How does a protein grip a surface where greasy side chains, polar groups and exposed backbone lie side by side? It has to cover the nonpolar parts while replacing the hydrogen bonds that the polar parts would otherwise make with water. That is the problem posed by our target, a STAS domain-containing protein from Streptomyces, and the binder facing it is a nanobody (VHH) of 120 residues. Every structure and binding verdict here comes from computation, not measurement.

Target sequence: MLSDSRAVVRVHEEAGVFVVMVSGEVDADDRDLLHAAWDEADEVRLPVTAVDLSAVTFADSTILDVLLGAQDRHHRDGRAFILTGPLANRVHSLFAVTGTLAYFTFAASVQRVIDQTDPGA

Starting nanobody: QLQLVETGGGLVKPGGSLRLSCVVSGFNLSTYWMAWVRQAPGKELEWVSDILASEGLIYYADSVKGRFTISTDNAKNTLYLQMSSLKPEDTAVYYCARVANEDGKGRIYWGQGTQVTVSS

The predicted pose of the binder on its target:
């Protein structure tokens, strides 16, 4: 049986937010999975995309490159691109030690993004 | 203008404690990633801990986890690093940093640093 460590990318819409859920170990082999998610986000064209990284257990520098590209695509369209945690410590460390925390917008959870986008009630 | 000023460094024996402070001005620290980064003599910069207070997110490098505590006091616009169980390898200049995204470009604003020396 193959390892449960393989990356999985799932997408759905929730309360006007396009949610991309990423789980498992992310490396260069997963570029196409992630690019397909960005393409779907562009087609649905909701004003906010949240990328939920809370189930990612490992990532190499590939994830930084892919996320930067996705953010550029969203920002050129005037759409918000937000990463959500909580992150595994080793995944957060990748952003921190490369100095790339500065390039992204973070929220604690998808629910926090939803609350900030639709502050009803 | 934007400023970050670290204080609280000094000489301490192994096993001792220090609390570092970083008073910031020109911005509200709770909405930015605020970090402690250190540099030992002749070594590269090493990320120590960071906090995004508005989201309740806190992270530590493995080398300090369980010994150091990062926190903020938003009313005083001050970032803290409580250091306990200090070891000689914690000897470094400690910098406070604000990590910001400015129109899609990352920028890190640094303080001047405060020296921590752990020695017998």
């Amino acid at each position: 049986m193959l390892s449960d460590s393989r990356a999985v990318v799932r997408v759905h819409e929730e309360a006007g937010v396009f949610v991309v859920m990423v789980s498992g170990e992310v490396d260069a082999d997963d570029r196409d999975l992630l690019h397909a998610a960005w393409d779907e986000a562009d087609e649905v064209r909701l004003p906010v995309t949240a990328v939920d990284l809370s189930a990612v257990t490992f990532a190499d520098s590939t994830i930084l490159d892919v996320l930067l590209g996705a953010q550029d695509r969203h920002h050129r369209d005037g759409r918000a691109f937000i990463l959500t945690g909580p992150l595994a410590n080793r995944v957060h460390s990748l952003f921190a030690v490369t100095g790339t925390l500065a390039y992204f917008t973070f929220a604690a959870s998808v629910q926090r993004v939803i609350d900030q986008t639709d502050p009803g009630a | 203008q934007l400023q970050l000023v670290e204080t609280g460094g000094g000489l301490v024996k192994p096993g001792g404690s220090l609390r570092l402070s970083c008073v910031v001005s020109g911005f509200n620290l709770s909405t930015y990633w605020m970090a402690w980064v250190r540099q030992a003599p002749g070594k590269e910069l090493e990320w120590v801990s960071d906090i995004l207070a508005s989201e309740g997110l806190i992270y530590y490098a493995d080398s300090v986890k369980g010994r150091f505590t990062i926190s903020t006091d938003n009313a005083k616009n001050t970032l803290y690093l409580q250091m306990s169980s200090l070891k000689p390898e914690d000897t470094a200049v400690y910098y406070c940093a604000r990590v910001a995204n400015e129109d899609g470009k990352g920028r890190i604003y640094w303080g001047q640093g405060t020296q921590v020396t752990v020695s017998s």

Numbering runs sequentially along each chain, with no antibody scheme. In the starting model, the binder's W33, W47, D50 and Y59 gather around target H92. Binder E55 forms a salt bridge with target R112, while V99 and N101 of CDR3 rest on the target's helical stretch from L101 to Y103. This design is our current lead, and each mutant is built on and compared with the lead of the moment.

## Mutant 1: N101P

The likely effect of N101P is that binding gets neither stronger nor weaker. In CDR3, N101 lies against target A102 and Y103 and hydrogen-bonds to their backbone. Proline cannot donate a hydrogen bond and keeps only the packing on A102. Those bonds may therefore be worth little more than bonds to water. The edit is not kept.

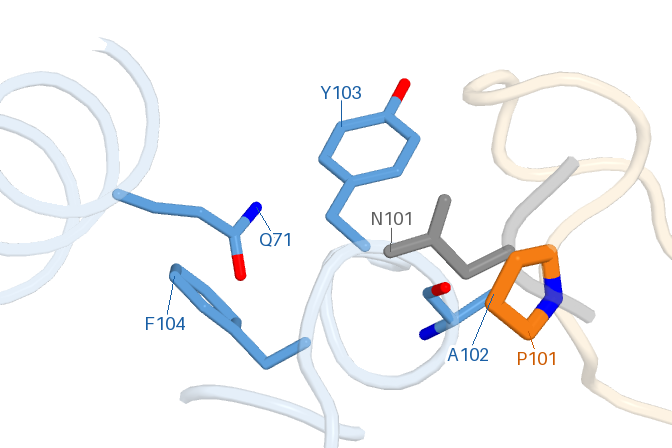
N101P beside target A102, Y103 and F104, with the old side chain in gray, the new one in orange and target residues in blue. Only one of the repeated predictions is pictured each time, with dashes for its possible hydrogen bonds; the text counts only contacts that most of the models share.

## Mutant 2: Y59S

The Y59S change seems to hurt predicted binding badly. Y59, in CDR2, hydrogen-bonds to the backbone of target L87 and packs against L87, N89 and H92. With serine, the complex cannot be modelled with confidence. Serine retains a hydroxyl, but presumably lacks the reach and surface of the ring. Y59 stays.

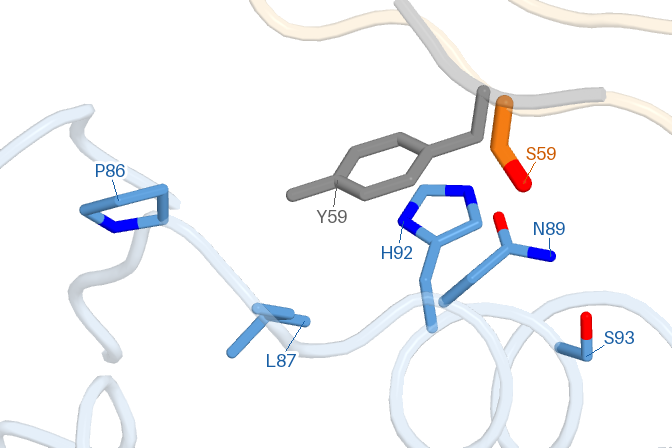
Y59S with target L87, N89 and H92.

## Mutant 3: Y59M

If Y59M is tested, it is expected to come out far behind the current lead. Methionine is long and nonpolar, but it is flexible and has no hydroxyl to offer the backbone of target L87. No reliable binding geometry emerges, which suggests that hydrophobic bulk alone cannot replace this tyrosine. We drop the edit.

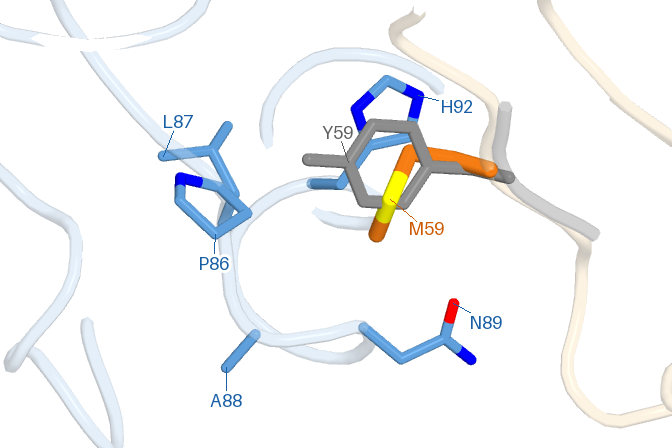
Y59M with target L87, A88, N89 and H92.

## Mutant 4: Y59D

Let's talk about Y59D. It is predicted to hurt binding severely, and is set aside. The nanobody's placement becomes uncertain, so there are no new contacts to read. A short carboxylate is costly to strip of water, and probably a poor substitute for a ring lying against target L87 and H92.

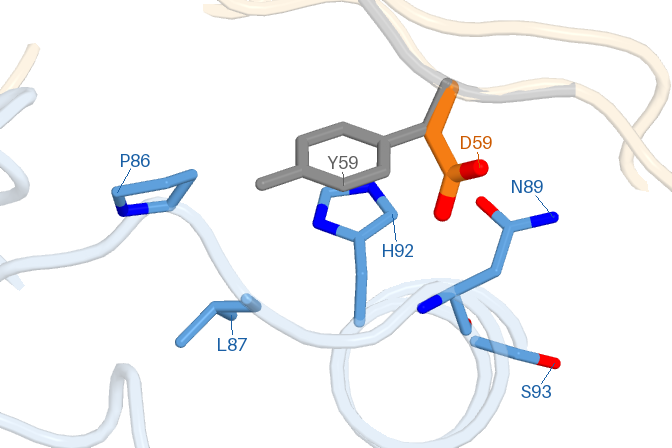
Y59D laid onto the earlier design's pose, with target L87, N89 and H92.

## Mutant 5: Y59K

The Y59K mutant's predicted affinity sinks far below that of the current lead. Again the model yields no trustworthy arrangement. Small polar, nonpolar, acidic and basic replacements all fare badly, so the simplest inference is that the damage comes from losing tyrosine's ring and the hydroxyl it holds against target L87. The starting design remains the lead.

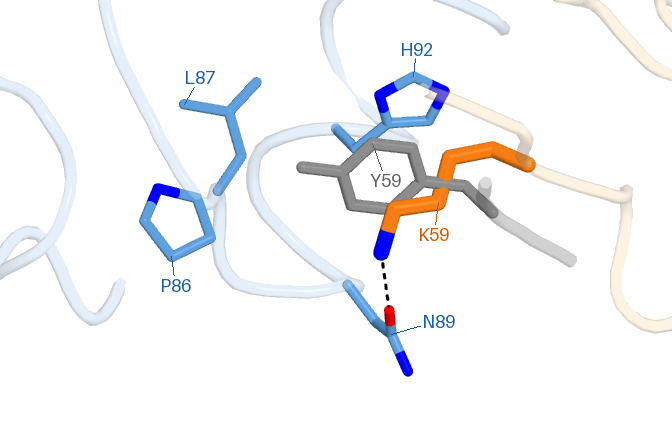
Y59K with target P86, L87, N89 and H92.

## Mutant 6: K105M

Here we assess K105M, whose computed binding is stronger than that of the current lead. This CDR3 position only grazes target Y103, whether it holds lysine or methionine. Removing a charge while keeping a long, flexible chain may suit the rim of the interface, but the contacts do not explain the gain. K105M is carried forward.

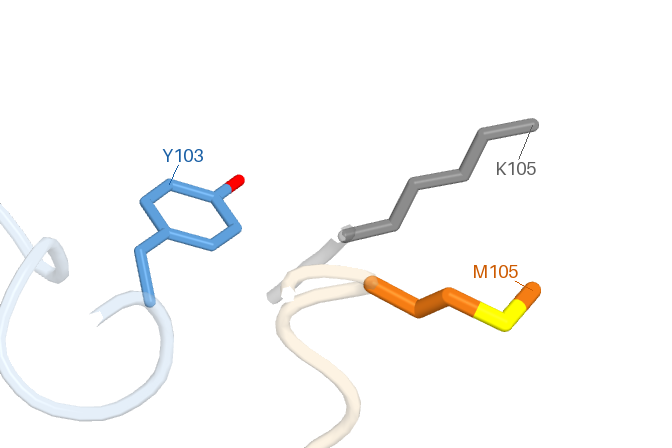
K105M beside target Y103.

## Mutant 7: V99Y and N101P

The predicted effect of V99Y together with N101P is that binding gets stronger. In CDR3, Y99 lies on target L101 and A102 as valine does, but offers a broader surface. P101 gives up the backbone hydrogen bond to target A102 and lightly brushes A102, Y103 and F104.

N101P alone is neutral in the starting design, which hints at a role for the tyrosine. However, V99Y is not tried alone, and proline may help by stiffening the loop around it, so the credit belongs to the pair. Both edits enter the current lead.

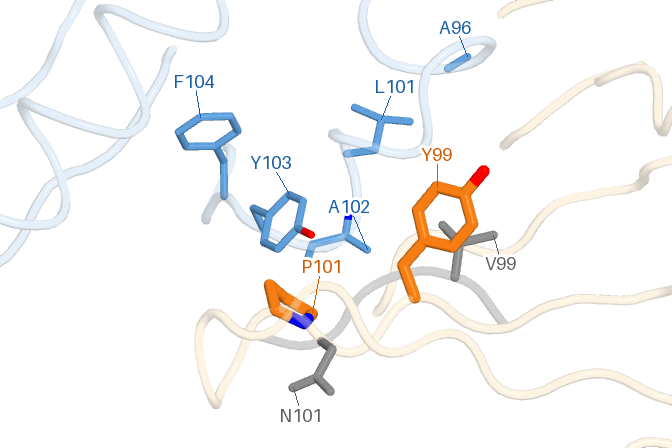
V99Y and N101P with target L101, A102, Y103 and F104.

## Mutant 8: Y32H

The Y32H change seems to hurt binding in the model. Neither residue at this CDR1 position keeps a consistent contact with the target, although elsewhere binder L57 loses its packing against target P86. The effect is presumably indirect, perhaps through the way tyrosine supports the binding loops. Y32 is retained.

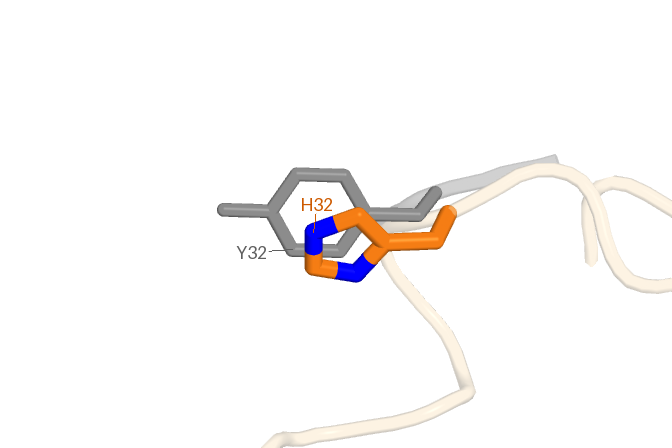
Y32H, with no target residue close enough to be drawn.

## Mutant 9: M105F

Put to the test, M105F is expected to fall behind the current lead. Like methionine, phenylalanine only skims target Y103, so the new ring finds no substantial aromatic packing. Binder P101 even gains contact with target A102, and the contacts leave the decline unexplained. We keep M105.

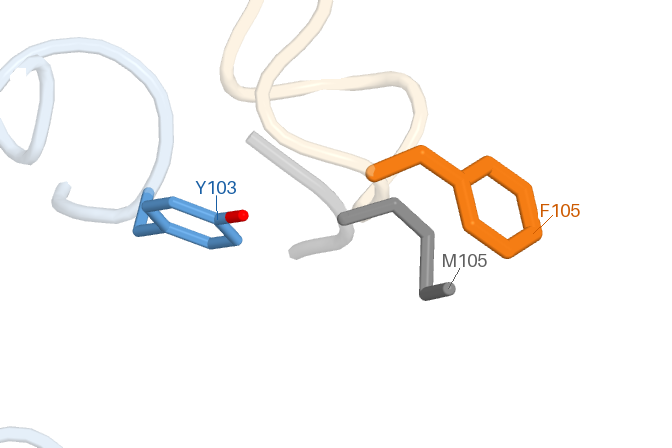
M105F beside target Y103.

## Mutant 10: G104A

Now consider G104A. It weakens predicted binding greatly. G104, in CDR3, makes only glancing contact with target Y103, and alanine has no lasting contact at all. So small a loss hardly accounts for the result. Glycine can adopt backbone angles that are unfavorable for other residues, and the loop may depend on that freedom. The glycine stays.

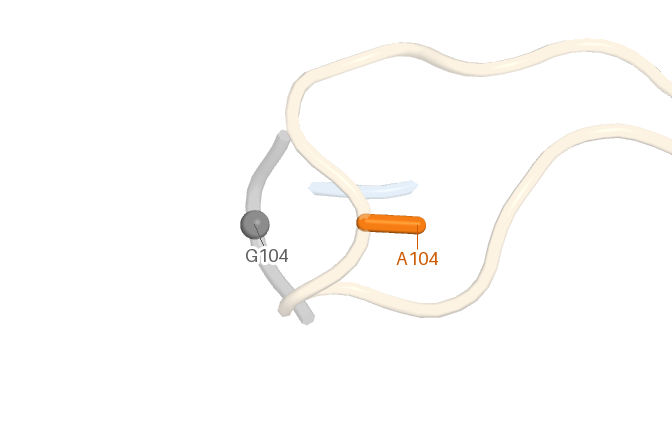
G104A, with the old binder laid onto the new pose and no target residue near enough to be drawn.

## Mutant 11: G106L

The G106L mutant's modelled affinity drops well below the current lead's, a large loss. Leucine turns this CDR3 glycine's faint contact with target A102 and Y103 into real packing, and binder P101 also settles on A102. Meanwhile, framework residue W47 loses contact with target S93. The added bulk may distort the loop or shift the nanobody, costing more than the local packing returns. The edit is discarded.

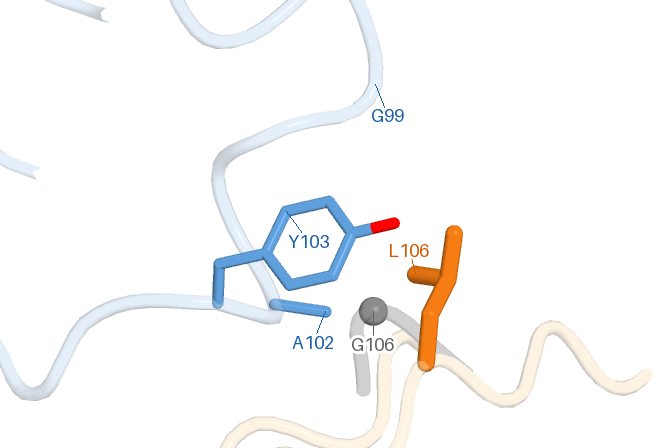
G106L with target G99, A102 and Y103.

## Mutant 12: M105V

The mutant under assessment is M105V, and its predicted binding is weaker than the current lead's. Valine makes the same marginal contact with target Y103, so the contacts again offer no reason. Methionine outperforms lysine, phenylalanine and valine, perhaps because only it is at once uncharged, unbranched and flexible. It remains in place.

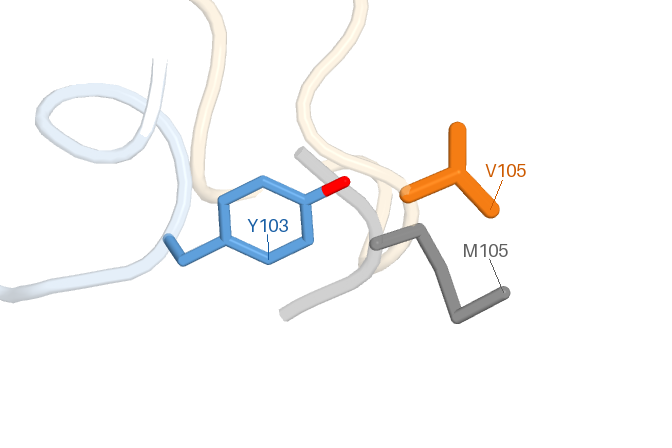
M105V beside target Y103.

## Mutant 13: W33I

The expected effect of W33I is that binding gets stronger. In CDR1, tryptophan spans target H92, L101 and F106, whereas isoleucine reaches only F106. Binder D50 stops packing on H92 but keeps its hydrogen bond there, and I108 in CDR3 gains contact with target A102. One reading is that removing the large indole lets neighboring parts of the binder sit more comfortably. W33I joins the current lead.

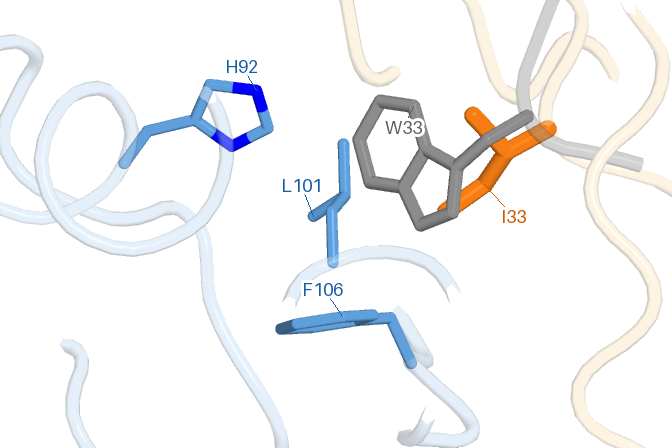
W33I with target H92, L101 and F106.

## Mutant 14: I33Y

The I33Y change seems to do essentially nothing to predicted binding. Tyrosine keeps the contact with target F106 and recovers those with H92 and L101. Binder D50 packs on H92 again, and the backbone of binder Y60 gains a hydrogen bond to target N89.

Additional contacts, then, need not make a better design. Since tyrosine touches the same residues as tryptophan yet matches isoleucine, tryptophan's drawback is more plausibly its size or shape than its aromatic character. The lead keeps I33.

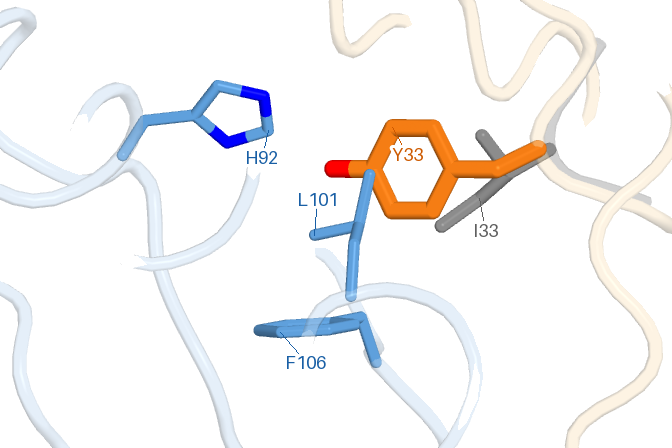
I33Y with target H92, L101 and F106.

## Mutant 15: D103N

If D103N is tested, the prediction puts it far behind the current lead. D103, in CDR3, has no persistent target contact, and asparagine only just reaches target H75 and T105. Binder P101 comes off target F104, while binder Y60 and D62 gain hydrogen bonds to target N89. Changes at such separate places suggest a shift in how the nanobody sits, perhaps because the carboxylate helps shape CDR3. We retain D103.

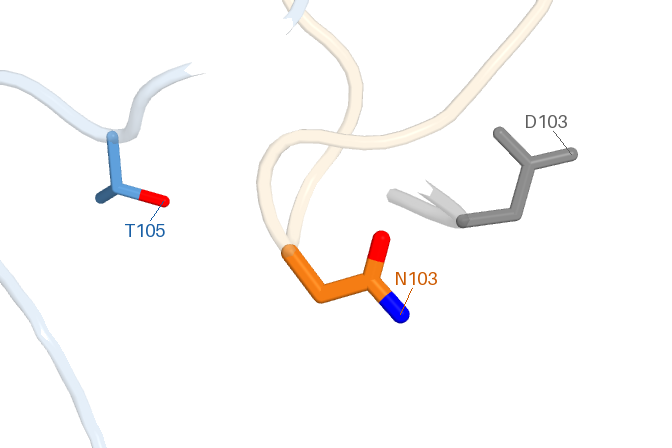
D103N near target T105, with the old binder laid onto the new pose.

## Mutant 16: D50N and Y59S

Let's turn to D50N combined with Y59S. The pair is predicted to hurt binding severely. In the current lead, these CDR2 residues both engage target H92, D50 by a hydrogen bond and Y59 by packing, and Y59 also bonds to the backbone of target L87. The double mutant has no dependable docked structure. Y59S alone is similarly damaging in the starting design, so we cannot tell what D50N contributes. Neither edit is kept.

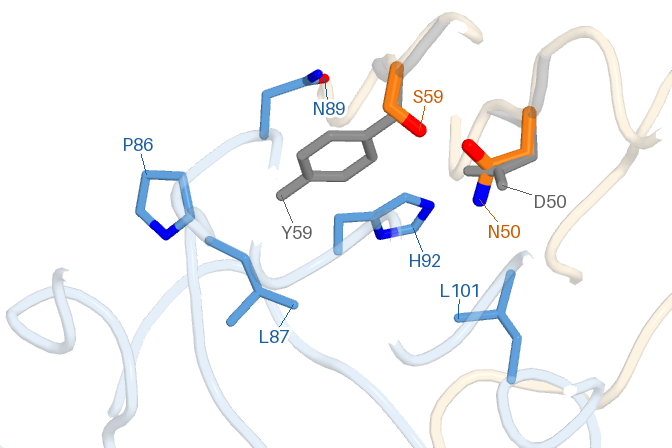
D50N and Y59S laid onto the earlier design's pose, with target L87, N89, H92 and L101.

## Mutant 17: L57W

The L57W mutant's computed affinity falls far below that of the current lead. L57, in CDR2, rests against target P86 and A108. Tryptophan keeps these contacts and extends to target G85, but packing is lost between binder L52 and target F106, binder E55 and target A107, and binder P101 and target F104. The larger ring probably acts as a wedge, lifting other parts of the interface. L57 stays.

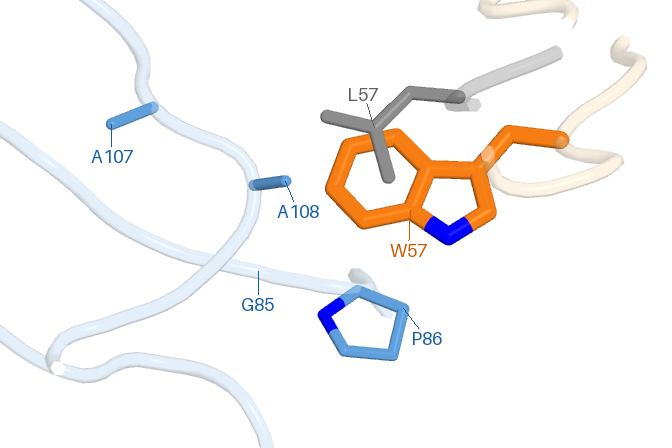
L57W with target G85, P86, A107 and A108.

## What this target wants

The best design overall is mutant 13, which carries W33I, V99Y, N101P and K105M. It is predicted to bind far better than the starting nanobody, and its interface is modelled with confidence.

Final sequence: QLQLVETGGGLVKPGGSLRLSCVVSGFNLSTYIMAWVRQAPGKELEWVSDILASEGLIYYADSVKGRFTISTDNAKNTLYLQMSSLKPEDTAVYYCARYAPEDGMGRIYWGQGTQVTVSS

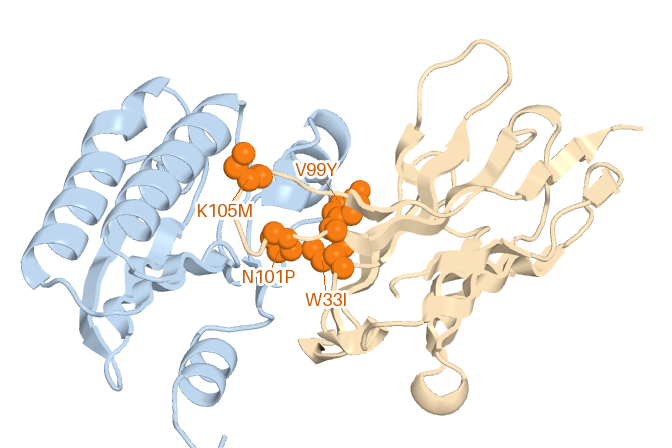
The whole final complex, with the target in pale blue, the binder in pale orange and the side chains that differ from the start as orange spheres.

Most clearly, the predictions favor tyrosine at binder position 59, with its ring against target L87 and H92 and a hydrogen bond to the L87 backbone. Nearby, binder W47 covers target H92 and A96, and D50 hydrogen-bonds to H92. Binder E55 supplies a salt bridge to target R112 and hydrogen bonds to Q116 and the A108 backbone. The roles of W47, D50 and E55 rest on the modelled structure, since no mutant isolates them.

For nonpolar packing, the predictions favor fit over sheer size: leucine at binder position 57 against target P86 and A108, and isoleucine or tyrosine at 33 against target F106, which binder L52 also touches. In CDR3 they favor Y99 and P101 as a pair, covering target L101, A102 and F104, with a flexible, uncharged methionine at position 105.

They argue against replacing binder Y59, placing tryptophan at 33 or 57, or adding bulk at G104 and G106. They also favor leaving binder Y32 and D103 as they are, because a residue that scarcely meets the target may still position the residues that do.